Target, the Rpo11 subunit of DNA-directed RNA polymerase from Methanosarcinales: MRVVILEKADNLVKLRMEGESHTLLNLLTDILLSDERVDIACYDFKFPTVSDPILTIRTYEDDPIEVLKDAAKKASLLCDEFIDKFSSKLK

Starting binder, a 124-residue nanobody: QVQLQESGGGLVQAGGSLRLSCAASGRTDSIDIMGWFRQAPGKEREFVAAVRLGSGRTYYADSVKGRFTISRDNAKNTVFLQMNSLKPEDTAVYYCAGDLINYSGRFDGYVAYWGKGTQVTVSS

Modelled complex:
């Protein structure tokens, strides 16, 4: 995965997420849209099947990069929770 | 894993100052936000202050704004809490915490590691 900053302003960022698909982008946008700091979170592919997705985040007041970092940590916690729940069932 | 060690607590008269330190050791490269919580006897643990280590952005509970200052020394993996104009209601065990997540200004939704705590007592 490679992340390319296409646009950055005080409350807006656009990122090209090279090598990523709907899987990570759907998870991140779902988390971001549940965050009260976030006005807009969406992604799109310029050319389906051949282009990398572009993630757009607009916040009301906060730095969208910090908000994205927080969202990525929340996504990681979801995976940890699954591992813990699943592991306890195997015992 | 990460260990957090607080120091600098003690007894001080109202209006006085104390400086708390928290040294992080172990696998600290994953820590993005560090902070302080406190717990007074018979009360729930509450957020005091946080700093994002990369940017230096700081966050404070309303009850301490203007009196407390959080800072960091990334070279030593250490955060500090400068506490000025102390009041008896600031009496509590102070806990270093990290990593934290910012939930729209709330930092108590996830805490990866806690320190052991250091007692701060403010006499009237």
């Amino acid at each position: 995965m490679r992340v390319v900053i296409l646009e950055k302003a005080d409350n807006l960022v656009k990122l090209r997420m090279e090598g990523e698909s709907h899987t990570l982008l759907n998870l991140l946008t779902d988390i971001l849209l549940s965050d009260e700091r976030v006005d807009i979170a969406c992604y799109d592919f310029k050319f389906p099947t051949v282009s990398d997705p572009i993630l757009t985040i607009r916040t009301y007041e906060d730095d969208p990069i910090e908000v994205l970092k927080d969202a990525a940590k929340k996504a990681s916690l979801l995976c940890d929770e699954f591992i813990d729940k699943f592991s306890s069932k195997l015992k | 894993q990460v260990q957090l060690q607080e120091s600098g607590g003690g007894l001080v008269q109202a209006g006085g100052s104390l400086r708390l330190s928290c040294a992080a050791s172990g696998r600290t490269d994953s820590i993005d936000i560090m902070g302080w919580f406190r717990q007074a006897p018979g009360k729930e643990r509450e957020f005091v202050a946080a700093v994002r280590l990369g940017s230096g952005r700081t966050y404070y509970a309303d009850s301490v704004k203007g009196r407390f200052t959080i800072s960091r020394d990334n070279a030593k993996n250490t955060v500090f809490l400068q506490m000025n104009s102390l009041k008896p209601e600031d009496t509590a065990v102070y806990y270093c915490a990290g990593d934290l997540i910012n939930y729209s200004g709330r930092f108590d939704g996830y805490v990866a590691y806690w320190g052991k705590g250091t007692q701060v007592t403010v006499s009237s």

The site combined the target's helical residues Ile31, Ser34, Glu66, Lys69, Asp70, Lys73, Lys74 and Leu77 with its loop residues Asp35, Glu36, Arg37 and Asp63. All structures and outcomes here were computed, and none was checked by experiment. Numbering is sequential along each chain, not by an antibody scheme, and every replacement was made in the binder. Each variant was built on, and compared with, the best design so far, called the working design.

## Variant 1: R57Y

R57Y replaced a CDR2 arginine that formed a salt bridge with the target's Asp62. The variant ranked far lower, and no reliable binding pose emerged. Losing the charge pair may have mattered in this starting sequence.

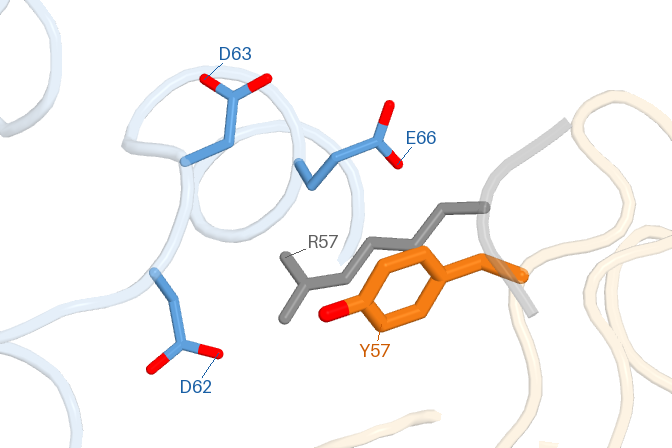
R57Y beside target Asp62, Asp63 and Glu66, with the old side chain gray, the new one orange and target residues blue. Each close-up shows one of several predicted models, with close polar atoms joined by dashes; the discussion ignores those that don't recur across predictions.

## Variant 2: Y59W, I101L, Y103F

Binder Tyr59 only grazed target Glu66. In CDR3, Ile101 lay against the target's Asp70, Lys73 and Lys74, and Tyr103 against Lys74. Replacing all three was predicted to be helpful, and they entered the working design.

Leu101 kept the same partners, Phe103 added target Ser34 and Asp35, and Trp59 made no consistent contact. Elsewhere, binder Asp32 lost its salt bridge to Lys73, Ser55 its hydrogen bond to Glu66, and Asn102 its packing with Arg37. Dropping the tyrosine hydroxyl may have let the ring settle more snugly, but no replacement could be credited individually.

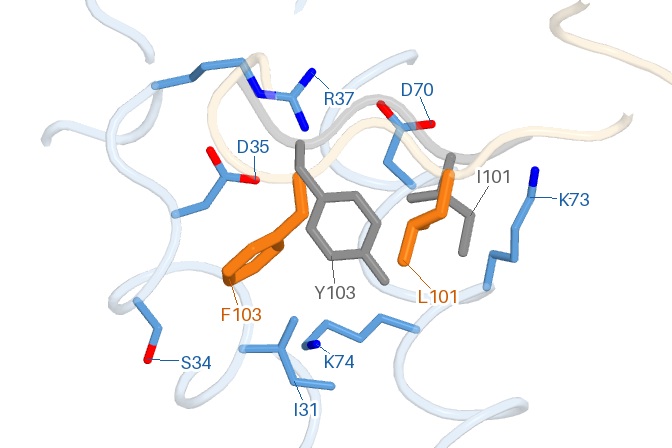
I101L and Y103F near target Ser34, Asp35, Asp70, Lys73 and Lys74.

## Variant 3: D99N

Asp99 in CDR3 paired with the target's Lys73. D99N, which kept the shape but removed the charge, was predicted to be very harmful. The binder could not be placed with confidence, suggesting that this lysine needed a negative partner and that an amide was not enough.

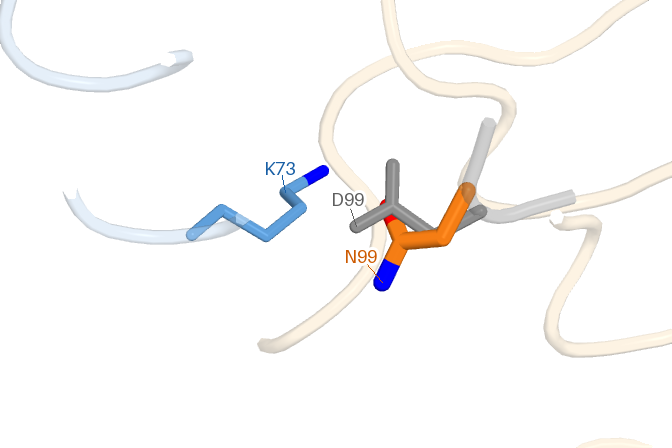
D99N with target Lys73, overlaid on the earlier pose.

## Variant 4: D99T, L101A, F103E

These replacements removed the carboxylate facing target Lys73, shortened the leucine lying along Asp70, Lys73 and Lys74, and put an acid in place of the ring touching Ser34, Asp35 and Lys74. Together they ranked far lower and gave no dependable pose. Given variant 3, the lost salt bridge could have been enough, though reduced packing may have contributed.

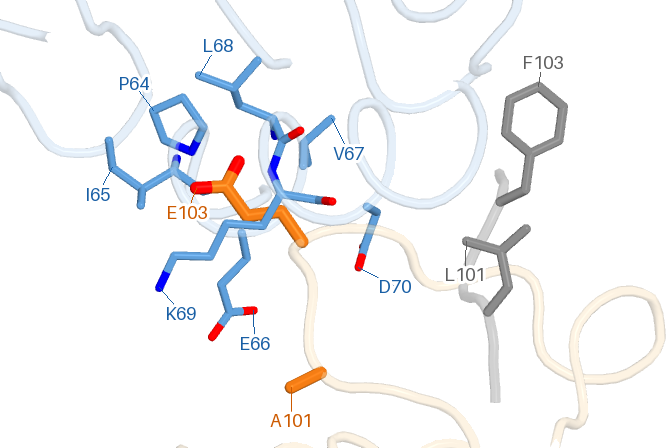
F103E and L101A overlaid on the earlier pose, with target Pro64 through Asp70 drawn.

## Variant 5: L100R, L101H, F103L

Binder Leu100 hydrogen-bonded through its backbone to target Lys73, while Leu101 and Phe103 flanked target Lys74. The combined replacement was predicted to be strongly harmful, leaving the binder's position uncertain. Arginine may have been repelled by the lysines, and histidine and leucine may have fitted less well, but these effects were not separated.

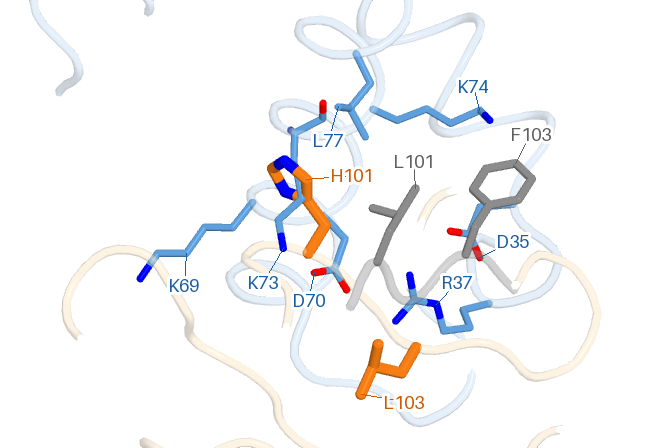
F103L and L101H near target Asp35, Asp70, Lys73 and Lys74, overlaid on the earlier pose.

## Variant 6: N102Q, S104N, R106L

This part of CDR3 met the target's loop. Asn102 made a backbone hydrogen bond to Arg37, Ser104 hydrogen-bonded to Asp35 and the Glu36 backbone, and Arg106 formed a salt bridge with Glu36. With all three replaced, the variant ranked far lower. No trustworthy complex formed, perhaps because longer amides disturbed the closely spaced hydrogen bonds while leucine removed the charge pair.

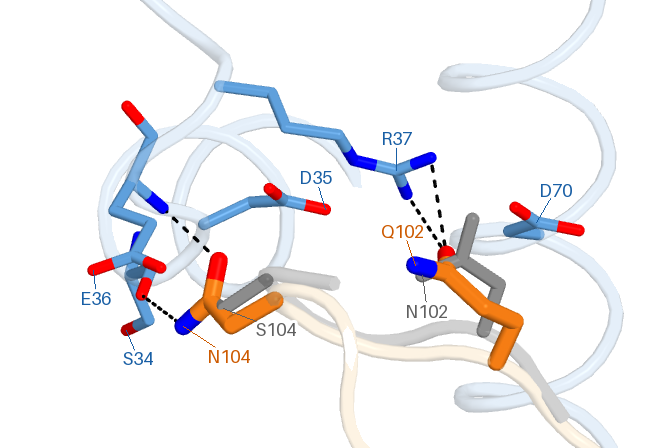
S104N and N102Q beside target Asp35, Glu36, Arg37 and Asp70.

## Variant 7: N102E

N102E changed only the residue whose backbone bonded to target Arg37. It ranked far below the working design and had no settled pose. A backbone bond need not depend on the side chain, so the old contact did not explain the result. Glutamate may have been too long, or repelled by nearby target Asp70.

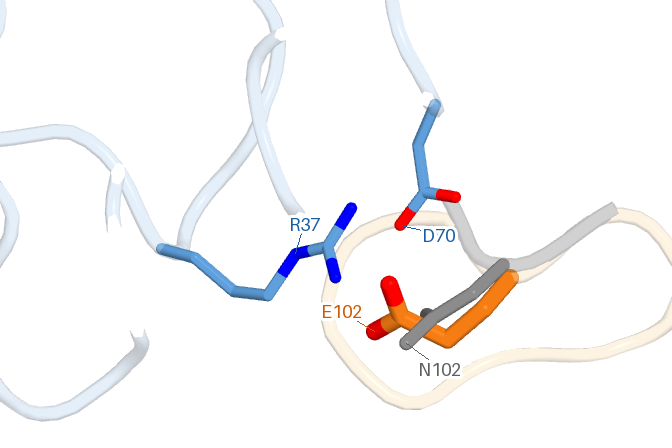
N102E with target Arg37 and Asp70, overlaid on the earlier pose.

## Variant 8: L101I, N102K, F103G

Binder Leu101, against the target's Lys73 helix, reverted to isoleucine. Asn102, bonded to Arg37, became lysine, and Phe103, against Ser34, Asp35 and Lys74, became glycine. The set was predicted to be very harmful, and the binding geometry was unresolved. Since isoleucine had served in the starting design, the likelier causes were the missing ring and a positive charge near Arg37.

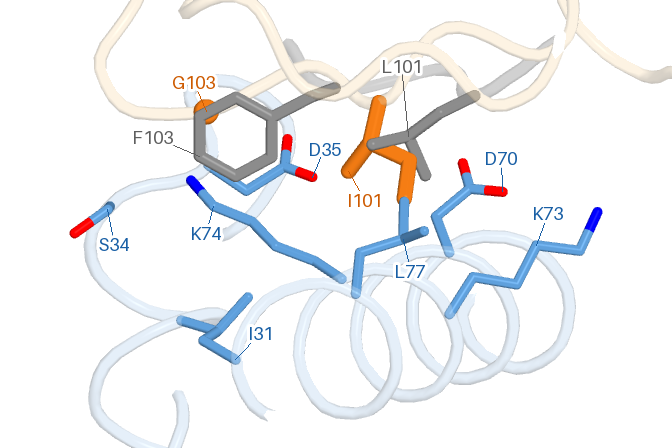
L101I and F103G among target Ser34, Asp35, Asp70, Lys73 and Lys74.

## Variant 9: F103E

On its own, F103E exchanged the ring touching target Ser34, Asp35 and Lys74 for a carboxylate. It ranked far lower, without a credible pose. Although glutamate could in principle pair with Lys74, it offered less packing surface and brought negative charge toward Asp35. The spot appeared to suit an aromatic ring, as both tyrosine and phenylalanine had supported an interface.

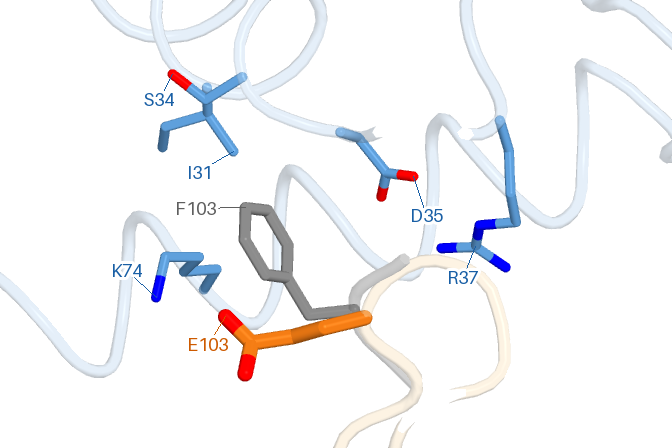
F103E near target Ser34, Asp35 and Lys74, overlaid on the earlier pose.

## Variant 10: R106N

Arg106 in CDR3 formed a salt bridge with target Glu36. The prediction for R106N was a large loss, with no stable placement of the binder. Short, neutral asparagine probably lacked both the reach and the charge to hold Glu36, consistent with variant 6, which also removed this arginine.

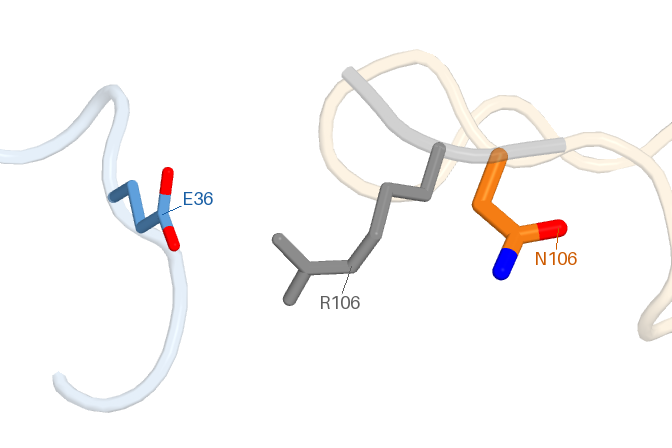
R106N and target Glu36.

## Variant 11: D99H, L101M, G105L

Binder Asp99 paired with target Lys73, Leu101 rested on the same helix, and Gly105 brushed Arg37. Replacing them ranked far lower, and the pose was indeterminate. The missing carboxylate was again a plausible cause, and leucine may also have strained a turn that relied on glycine's flexibility.

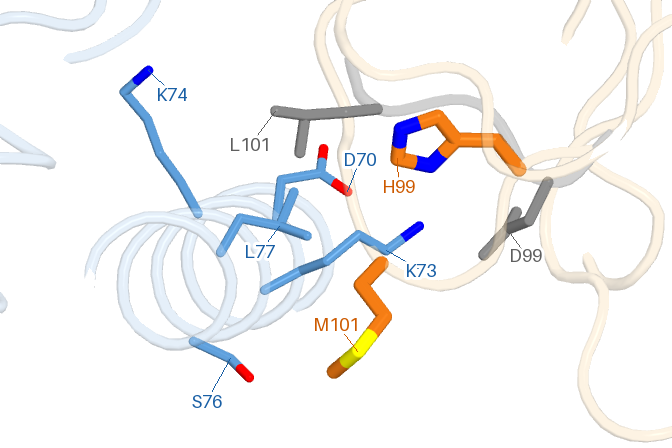
L101M and D99H near target Asp70, Lys73, Lys74 and Leu77, overlaid on the earlier pose.

## Variant 12: R57Y

R57Y again removed the arginine paired with target Asp62, this time in a binder carrying Trp59, Leu101 and Phe103. The variant ranked higher and became the working design.

Tyr57 lay against target Asp63 and Glu66. Binder Asp32 regained its salt bridge with Lys73 and no longer sat close to the like-charged Asp70, while binder Arg52 gained packing with Lys69. The contrast with variant 1 suggested that the earlier replacements let the binder give up a salt bridge for ring packing, though the contacts did not show how.

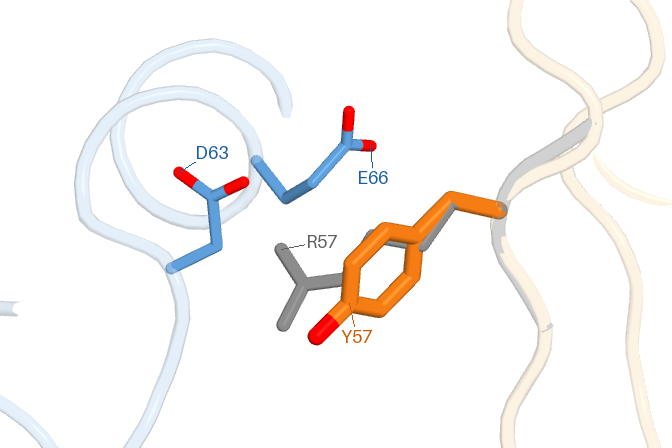
R57Y beside target Asp63 and Glu66, with the old binder overlaid on the new pose.

## Variant 13: Y57L, L100S, L101Y

Binder Tyr57 touched target Asp63 and Glu66, the Leu100 backbone bonded to Lys73, and Leu101 now contacted Lys73, Lys74 and Leu77. Changing all three was predicted to be severely harmful, and no convincing pose remained. Tyrosine may have been too bulky at 101, but the lost ring at 57 or the smaller residue at 100 could also have been responsible.

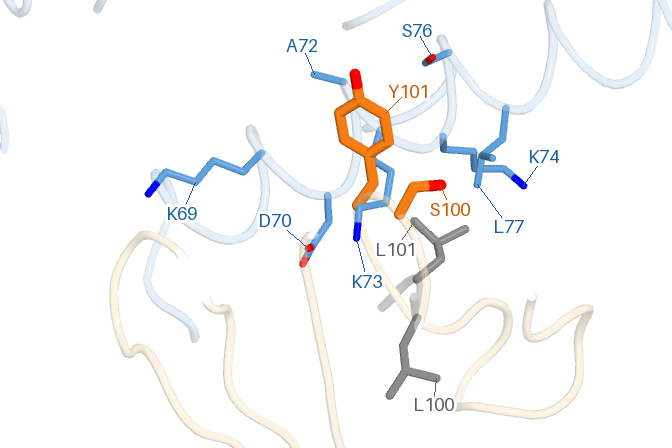
L101Y and L100S near target Asp70, Lys73, Lys74 and Leu77, overlaid on the earlier pose.

## Variant 14: I33Y, R52N, N102D

Ile33 in CDR1 lightly touched target Asp70 and Lys73. Arg52 in CDR2 formed salt bridges with Glu66 and Asp70, despite the nearby positive Lys69 and Lys73, and Asn102 contacted Arg37 and Asp70. The triple replacement ranked far lower.

The binder adopted a different pose. Tyr33 and Asn52 both hydrogen-bonded to target Asp70, Tyr33 also leaned on Lys73 and Leu77, and binder Asp102 had no lasting contact. The new neutral interactions apparently did not make up for the lost salt bridges, and an acid at 102 may again have been unfavorable.

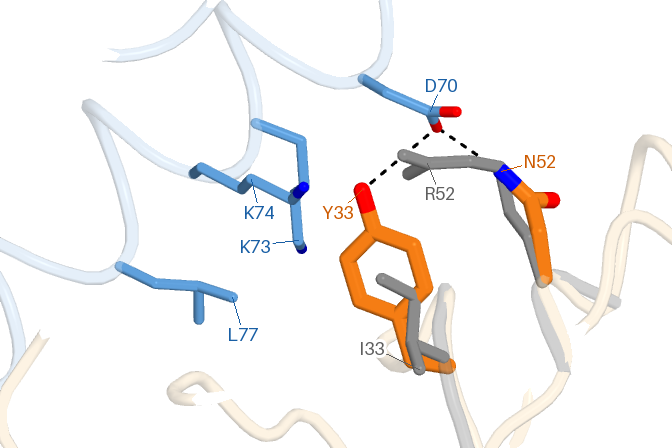
R52N and I33Y near target Asp70, Lys73 and Leu77, with the old binder overlaid on the new pose.

## Variant 15: I33Q, S55R, Y110N

Binder Ile33 made marginal contact with target Asp70 and Lys73, as did Ser55 with Glu66 and Lys69, while Tyr110 covered Leu77. These replacements were predicted to be highly harmful and yielded no well-defined complex. Uncovering Leu77 or bringing arginine near Lys69 might have been the cause.

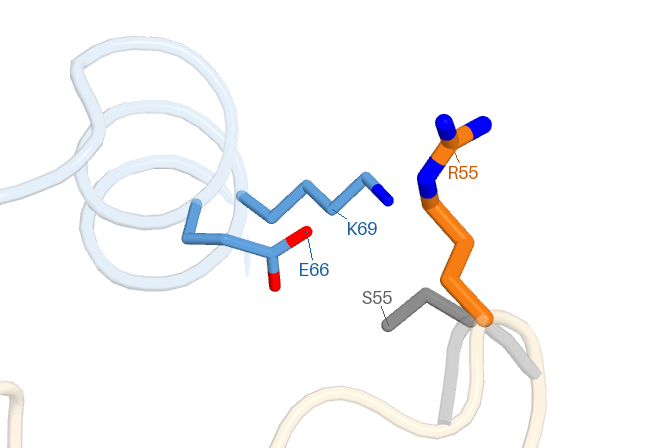
S55R with target Glu66 and Lys69, overlaid on the earlier pose.

## Variant 16: Y110Q

Y110Q replaced only the CDR3 ring resting on target Leu77. The variant ranked far lower. Gln110 made no persistent contact, binder Tyr57 lost its packing with Asp63, and Asn102 lost its backbone bond to Arg37. A flexible, polar side chain probably covered the leucine poorly, loosening the wider interface.

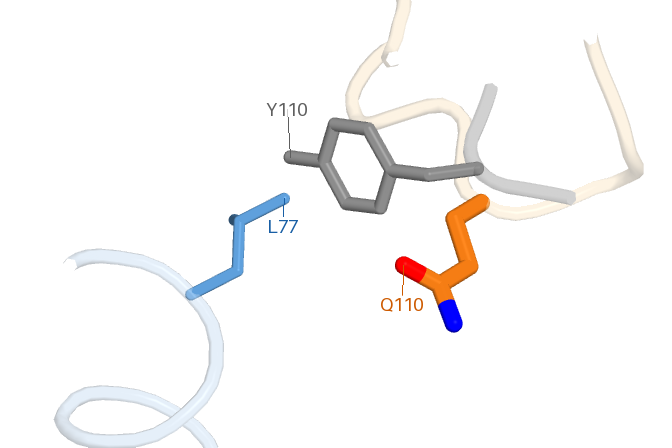
Y110Q and target Leu77.

## The final design

The best design was variant 12, carrying R57Y, Y59W, I101L and Y103F: QVQLQESGGGLVQAGGSLRLSCAASGRTDSIDIMGWFRQAPGKEREFVAAVRLGSGYTWYADSVKGRFTISRDNAKNTVFLQMNSLKPEDTAVYYCAGDLLNFSGRFDGYVAYWGKGTQVTVSS

It ranked far higher than the start, although its predicted interface was only moderately confident.

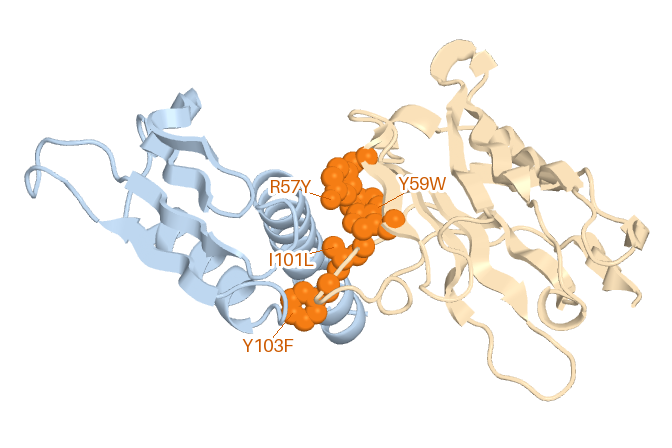
The final complex, with the target pale blue, the binder pale orange and the changed side chains as orange spheres.

## What the target favored

The predictions favored charge pairs combined with aromatic packing. Single replacements gave the clearest support for an acid at binder position 99 facing target Lys73, arginine at 106 facing Glu36, an aromatic ring at 103 by Ser34, Asp35 and Lys74, and tyrosine at 110 over Leu77. Tyrosine at 57, against Asp63 and Glu66, was favored only after the replacements at 59, 101 and 103.

With less direct evidence, the models supported keeping binder Arg52 opposite Glu66 and Asp70, Asp32 opposite Lys73, a branched aliphatic residue at 101, and the compact, polar Asn102 and Ser104 along the target's loop. They argued against neutralizing 99 or 106, putting an acid at 102 or 103, and swapping the ring at 110 for an amide.